# Side-chain replacements in a minibinder against an Algoriphagus regulator of nucleoside diphosphate kinase

The target was the regulator of nucleoside diphosphate kinase from Algoriphagus.

Target sequence: MKLQLKESDYLIIRSLITNSKTQIPLNEKLKLEEEIQKSRIIKDRNFPPDVVCLGCRVEILDLNSMIKNTLIIVLPEEARIKEQKVSLFAPLAIALLGEKEGQIIQWKVQRGTLRLKIIKVEQAVD

Starting binder sequence: QYLSIFQMHASASVLDRIAARWRRAGGRPSEEELRRMFREAFGPGIDDEEDFRDFVEFMRERARQ

Predicted starting complex, target first:
């Protein structure tokens, strides 16, 4: 059960985590370090197109409410609430990183746990 | 129960701690306190005034619960 992590994302995450000026909550830092340690690192040219990575536009379906949400996973300084640009360090982005289209993740909210299905992954095009 | 736009960007534990502080302020934290709470939840890079106002309304509702 190893997540697939794009090599370029791995290098970016490692750089940000080791930078003393990076502001990341301790819990999220520890979770991200654990996820990286468990991940299989895949070279960019071999990375599957249906796996969530940095820069992806991700469509999720909340199976509890049947409401769809779209987000783009971005660098922390690029995060914008109303543009649905979610920081790589945000808990939801960390939970999605390395997951595949069709996967269902469980995500804690104020009053329970949501079941979020990844229904579309669109990787960035250069 | 649903995924709100603010819950996409901040952890439930951070938002719950802010809601507790909101309640201890009698539901009427000062604007300075509100801006500190906003910065704590989303970091210094997010500083849009509309986002701040929407956050205040979101947190008012969350603190009621």
């Amino acid at each position: 059960m190893k997540l697939q992590l794009k090599e370029s994302d791995y290098l970016i995450i490692r750089s940000l985590i080791t930078n003393s000026k990076t502001q990341i909550p301790l819990n999220e830092k520890l979770k991200l370090e654990e996820e990286i340690q468990k991940s299989r690192i895949i070279k960019d040219r071999n990375f599957p197109p249906d796996v969530v990575c940095l820069g992806c536009r991700v469509e999720i379906l909340d199976l509890n409410s049947m409401i769809k949400n779209t987000l783009i996973i971005v660098l922390p300084e690029e995060a914008r609430i109303k543009e649905q640009k979610v920081s790589l360090f945000a808990p939801l982005a960390i939970a999605l990183l390395g997951e595949k289209e069709g996967q269902i993740i469980q995500w804690k909210v104020q009053r329970g746990t949501l079941r979020l299905k990844i229904i579309k992954v669109e990787q960035a095009v250069d | 129960q649903y995924l709100s736009i603010f819950q996409m960007h901040a952890s439930a534990s951070v938002l719950d701690r802010i809601a507790a502080r909101w309640r201890r302020a009698g539901g009427r934290p000062s604007e300075e306190e509100l801006r500190r709470m906003f910065r704590e939840a989303f970091g210094p890079g997010i500083d849009d005034e509309e986002d701040f106002r929407d956050f205040v309304e979101f947190m008012r509702e969350r603190a009621r619960q």

All structures and outcomes described here were computed predictions, not measurements.

## 1. D54->Y

In the binder's fourth helix, D54 formed a salt bridge with target K82. Replacing it with tyrosine was predicted to be neutral, and the starting sequence remained the working design. The ring lay against K82, while binder D51 gained hydrogen bonds to the backbone of target I81 and K82, possibly offsetting the lost charge pair.

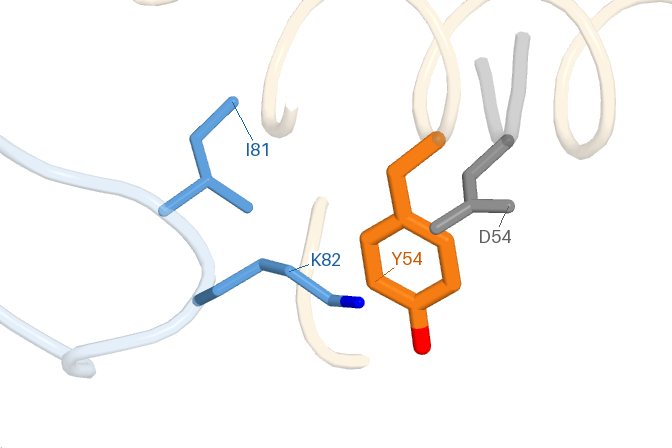
D54->Y beside target I81 and K82, with the old side chain gray, the new one orange and target residues blue. Throughout, dashed lines are the polar contacts of just the one model drawn; the text counts only contacts that most of the models share.

## 2. H9->V/P44->T

The binder's first helix set H9 against target I81 and V86, and its loop residue P44 met target Q23. This design came out behind in the prediction and was dropped. It could not be placed reliably on the target, so contacts offered no explanation.

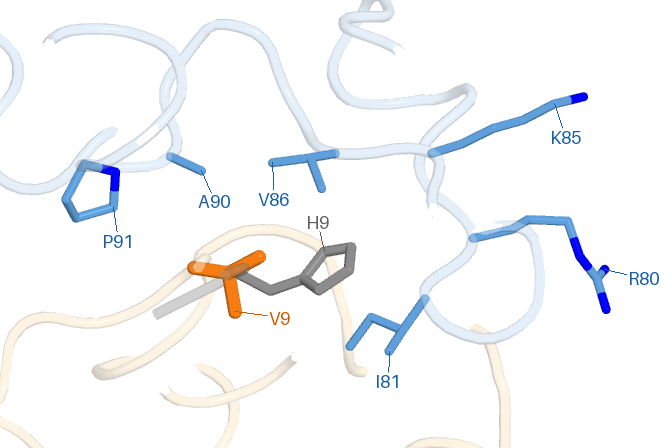
H9->V with target R80, I81, K85, V86, A90 and P91.

## 3. Y2->M

Near the binder's N-terminus, Y2 rested on target I67. Methionine made no appreciable difference to the prediction and was not kept. It reached the same isoleucine, suggesting that this contact did not require an aromatic ring.

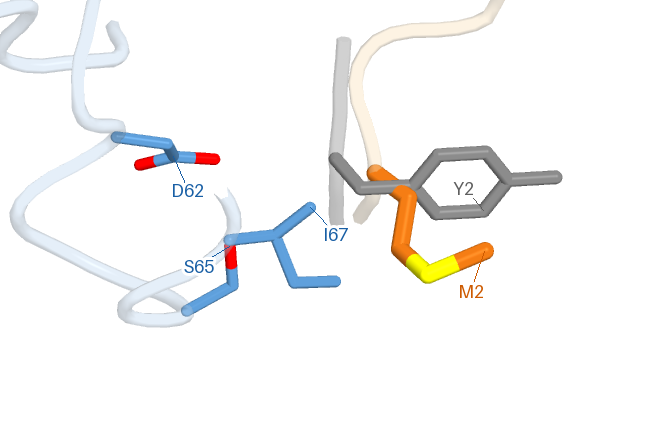
Y2->M near target D62, S65 and I67.

## 4. G45->H/R62->Y

Binder loop residue G45 only grazed target R80, while R62, in the fourth helix, lay against target Q110 and hydrogen-bonded to it. The pair was predicted to strengthen binding greatly and gave the new working design.

H45 reached target P76 and E77, Y62 retained contact with Q110 and bonded to it through the backbone, and binder D51 gained a salt bridge to target K82. A ring in place of glycine plausibly added buried surface, although neither replacement was tested alone.

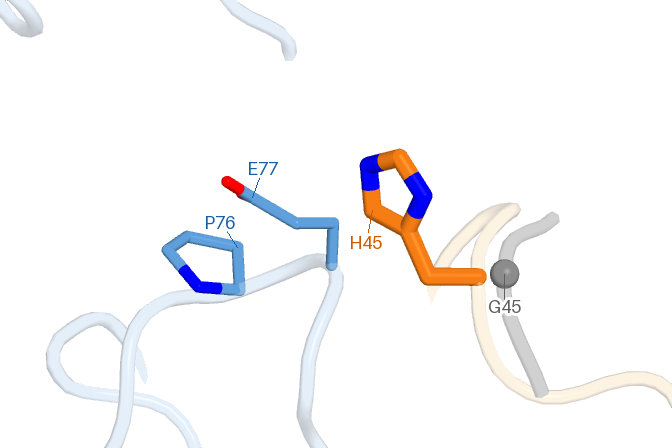
G45->H beside target P76 and E77.

## 5. L3->F/I46->T

Binder L3 skirted a largely hydrophobic target patch including L92, W107 and L114, and loop residue I46 covered target A79 and I81. The replacements were predicted to destabilize the complex and were discarded. F3 engaged target N69, W107 and L114, but T46 hardly reached I81. The smaller, polar threonine may have cost more than the ring supplied.

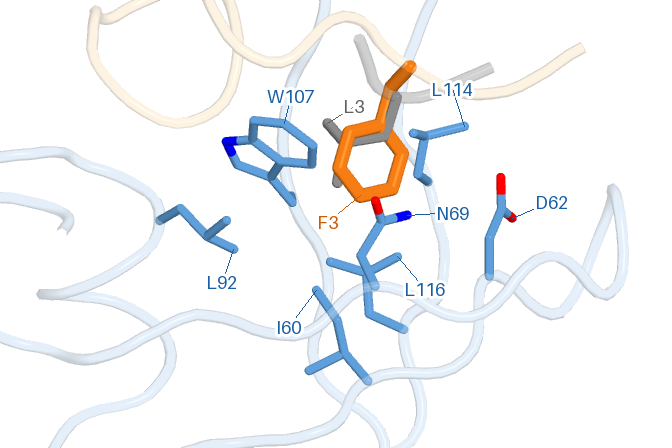
L3->F among target I60, D62, N69, L92, W107, L114 and L116.

## 6. Q65->N

The binder's last residue, Q65, brushed target Q110 and R111. Shortening it to asparagine was predicted to be neutral, so glutamine stayed. N65 still grazed Q110, and there was probably little interaction to lose.

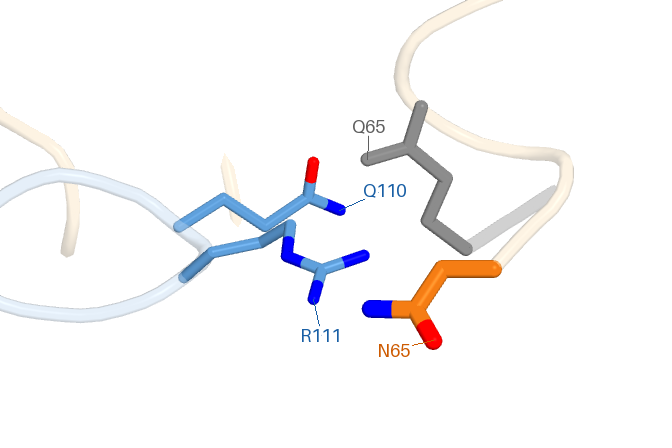
Q65->N near target Q110 and R111.

## 7. Q1->F/M8->Q

Binder Q1 lightly touched target R111, G112 and L114, while M8, in the first helix, sat against target N69, L71 and L92. This design fell far behind in the prediction and was set aside.

F1 made fuller contact with its neighbours. Q8 hydrogen-bonded to N69 but left L71, and binder A12 lost target V109. An amide among leucines may have been costly to bury, though the effect of F1 could not be separated.

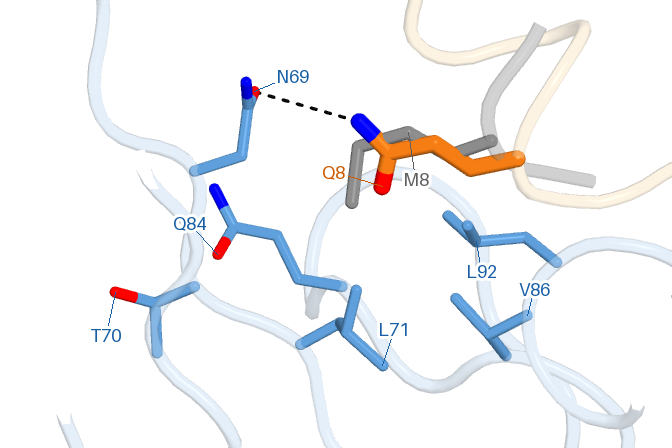
M8->Q among target N69, T70, L71, Q84, V86 and L92.

## 8. H45->D/Y62->R

Binder H45 contacted target P76 and E77, and Y62 contacted target Q110. Introducing aspartate and restoring arginine was predicted to weaken binding, and neither was retained. Both kept their partners, but the backbone hydrogen bond to Q110 disappeared. That loss, or repulsion between D45 and the acidic E77, could have been responsible.

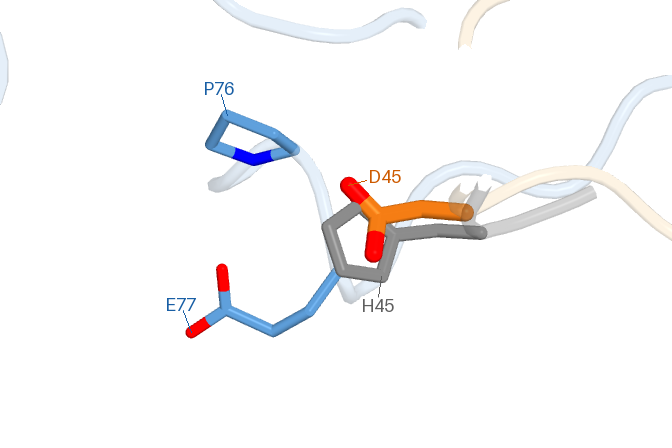
H45->D beside target P76 and E77.

## 9. F6->Y

F6, in the binder's first helix, leaned on target I81. Tyrosine was predicted to be deleterious, and phenylalanine stayed. The contact persisted and so did not explain the result, but the added hydroxyl may have been poorly accommodated in nonpolar surroundings.

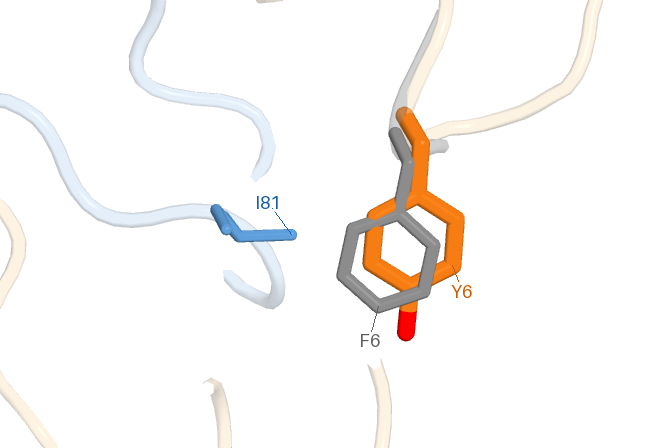
F6->Y against target I81.

## 10. I5->W/H45->Y

Binder I5, in the first helix, also touched target I81, while H45 met target P76 and E77. Enlarging both was predicted to destabilize the complex severely, and the design was abandoned.

W5 extended to target R80 and hydrogen-bonded to the backbone of target K85, and Y45 exchanged E77 for target S87. Despite gains elsewhere, binder M8, H9 and S11 lost target L71, I81 and P91, respectively. The extra bulk may have disturbed the seating of the first helix.

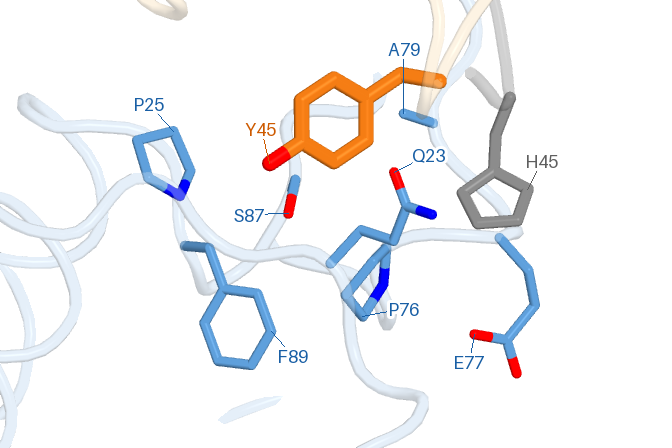
H45->Y with target Q23, P25, P76, E77, A79, S87 and F89.

## 11. M8->F/H45->M

Binder M8 lay against target N69, L71 and L92, and H45 against target P76 and E77. The combination came out behind in the prediction and was not adopted. F8 additionally reached target Q84 and V86, but M45 only grazed E77, and binder I46 lost target A79. Loosening of this loop may have outweighed the ring's wider reach.

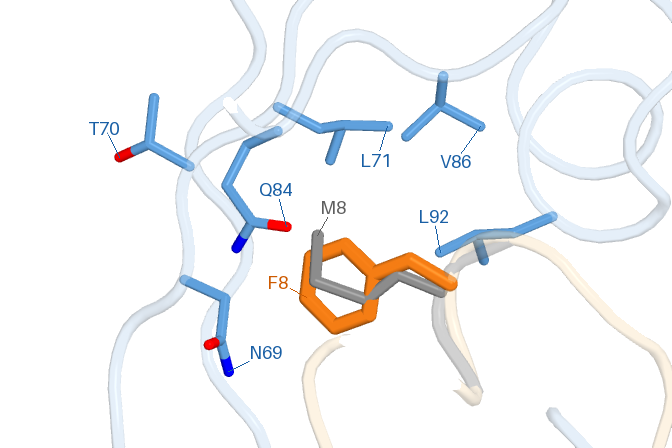
M8->F among target N69, T70, L71, Q84, V86 and L92.

## 12. M8->L/H9->I

These binder neighbours spanned target N69, L71 and L92 (M8) and I81 and V86 (H9). The branched replacements were predicted to weaken binding and were dropped.

I9 kept the same partners, but the binder shifted, and L8 left L71 for target I60 and W107. The salt bridge from binder D51 to target K82 and the backbone bond from binder Y62 to target Q110 were lost. The contacts gained apparently did not compensate.

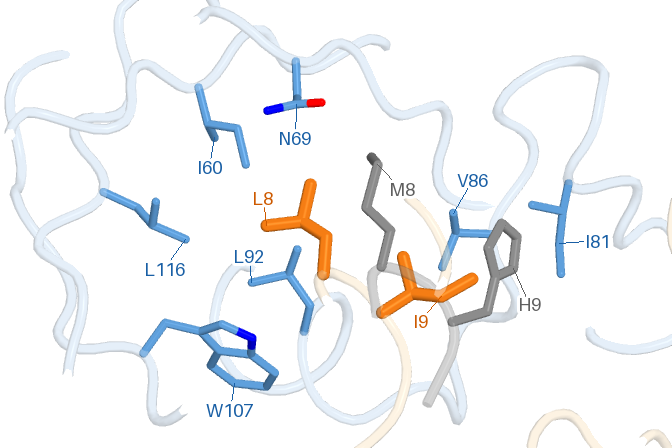
M8->L/H9->I with target I60, N69, I81, V86, L92, W107 and L116.

## 13. Q7->S/R23->K

Q7, in the binder's first helix, made glancing contact with target W107, V109 and Q110, and R23, in the second, brushed Q110. The prediction was essentially unchanged, as was the working design. S7 grazed W107 and K23 had no consistent partner, suggesting that both side chains were peripheral.

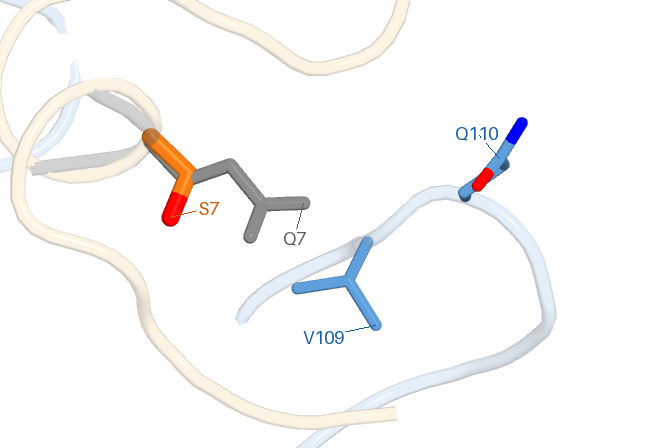
Q7->S near target V109 and Q110.

## 14. S4->N/H9->F

Binder loop residue S4 had no consistent target contact, whereas H9 rested on target I81 and V86. This pair was predicted to be beneficial and was carried forward.

F9 kept both partners and added target R80, Q84 and K85, although binder E50 lost its salt bridge to target K82. N4 remained unengaged. A larger, nonpolar ring on hydrophobic surface was therefore a plausible cause, but it was not tested separately.

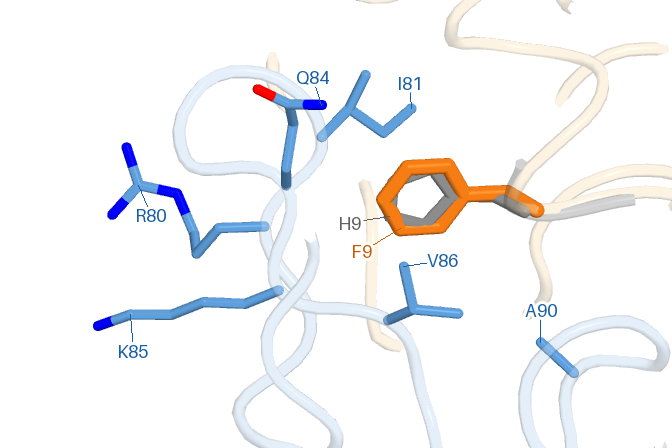
H9->F among target R80, I81, Q84, K85, V86 and A90.

## 15. H45->L/Q65->V

Binder H45 still met target P76 and E77, and Q65 now hydrogen-bonded to target R111. With both made aliphatic, the design came out behind in the prediction and was discarded. L45 kept its partners, and V65 touched target Q110 and R111 without the hydrogen bond. Either site may have preferred a polar group.

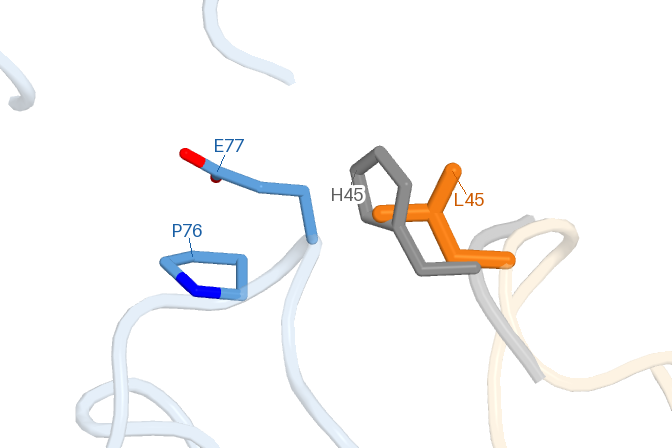
H45->L beside target P76 and E77.

## 16. M8->L

Binder M8 contacted target N69, L71 and L92. Leucine alone was predicted to be neutral, and methionine was retained. L8 traded L71 for target Q84, presumably filling the site comparably. This pointed to I9, or the combination, as the difficulty in design 12, although the surrounding sequence had since changed.

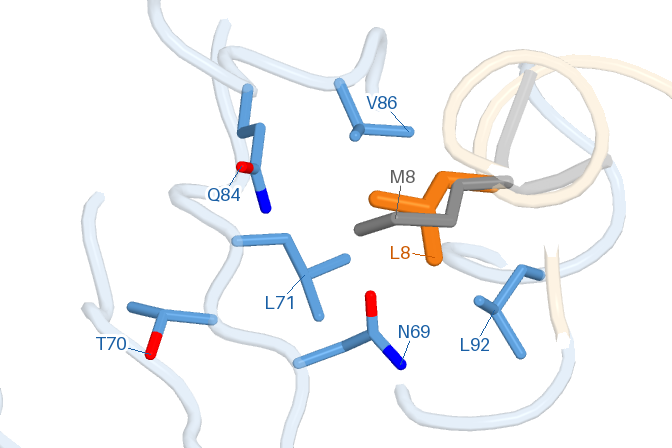
M8->L among target N69, T70, L71, Q84, V86 and L92.

## 17. F42->L

In the binder's third helix, F42 bore on target I81. Leucine was predicted to stabilize the complex and entered the working design.

L42 kept that contact. Binder Q7 gained a backbone hydrogen bond to target W107, and binder R39 bonded to target Q23. Binder M8 exchanged target L71 for V86, while F9 lost target R80 and Q84. The smaller side chain may have let the helices settle more comfortably around I81.

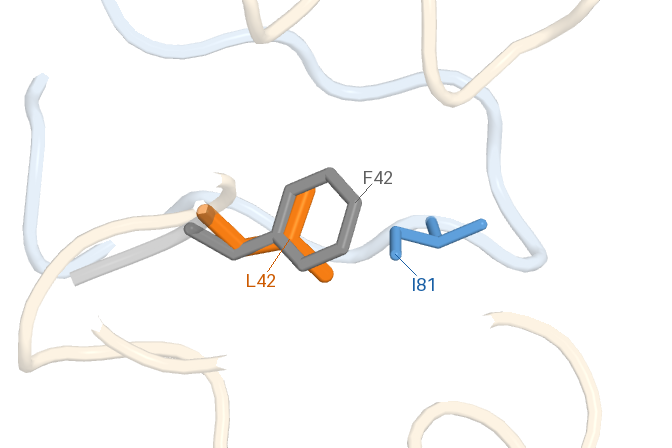
F42->L against target I81.

## 18. D51->L/Y62->F

In the binder's fourth helix, D51 lay against target I81, and Y62 contacted target Q110 with a backbone hydrogen bond. Removing their polar groups was predicted to be strongly deleterious, and the design was not kept. No dependable binding arrangement emerged, leaving the cause unresolved.

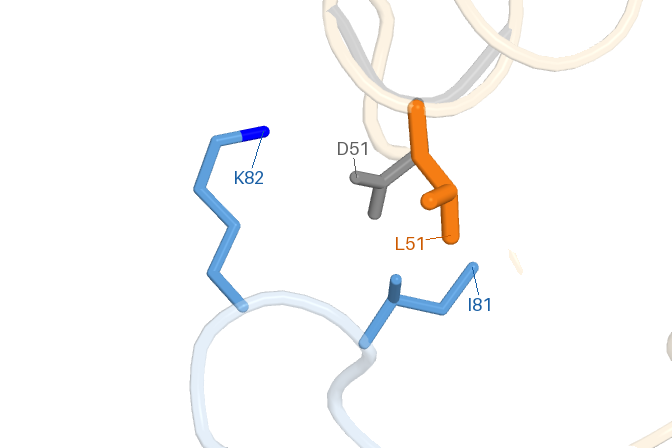
D51->L near target I81 and K82, with the variant superimposed on the earlier design's pose.

## What the predictions favored

Design 17 was the best overall, far ahead of the start in the prediction and with a confidently modelled interface. It carried S4->N/H9->F/F42->L/G45->H/R62->Y.

Final binder sequence: QYLNIFQMFASASVLDRIAARWRRAGGRPSEEELRRMFREALGPHIDDEEDFRDFVEFMREYARQ

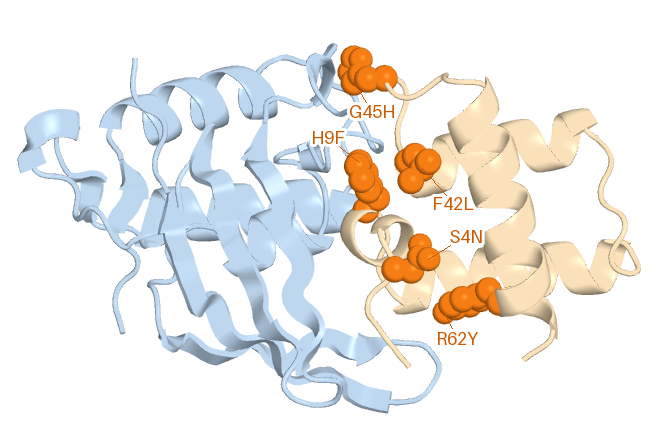
The final complex, with the target pale blue, the binder pale orange and side chains differing from the start as orange spheres.

The predictions favored a largely hydrophobic enclosure of target I81 by binder I5, F6, F9, L42 and I46, with D51 alongside. Binder position 8 accepted methionine or leucine against target L92. Around this core, the favored design placed binder H45 at target P76 and E77, Y62 at target Q110, R39 at target Q23 and E50 opposite target K82. Binder positions 2, 7, 23 and 54 tolerated the replacements tried.

The clearest single lessons were to prefer leucine to phenylalanine at binder position 42 and to avoid tyrosine at 6. Paired replacements argued more tentatively against tryptophan at 5, glutamine at 8, valine or isoleucine at 9, threonine at 46, replacing H45, and removing the polar groups at 51 and 62 together.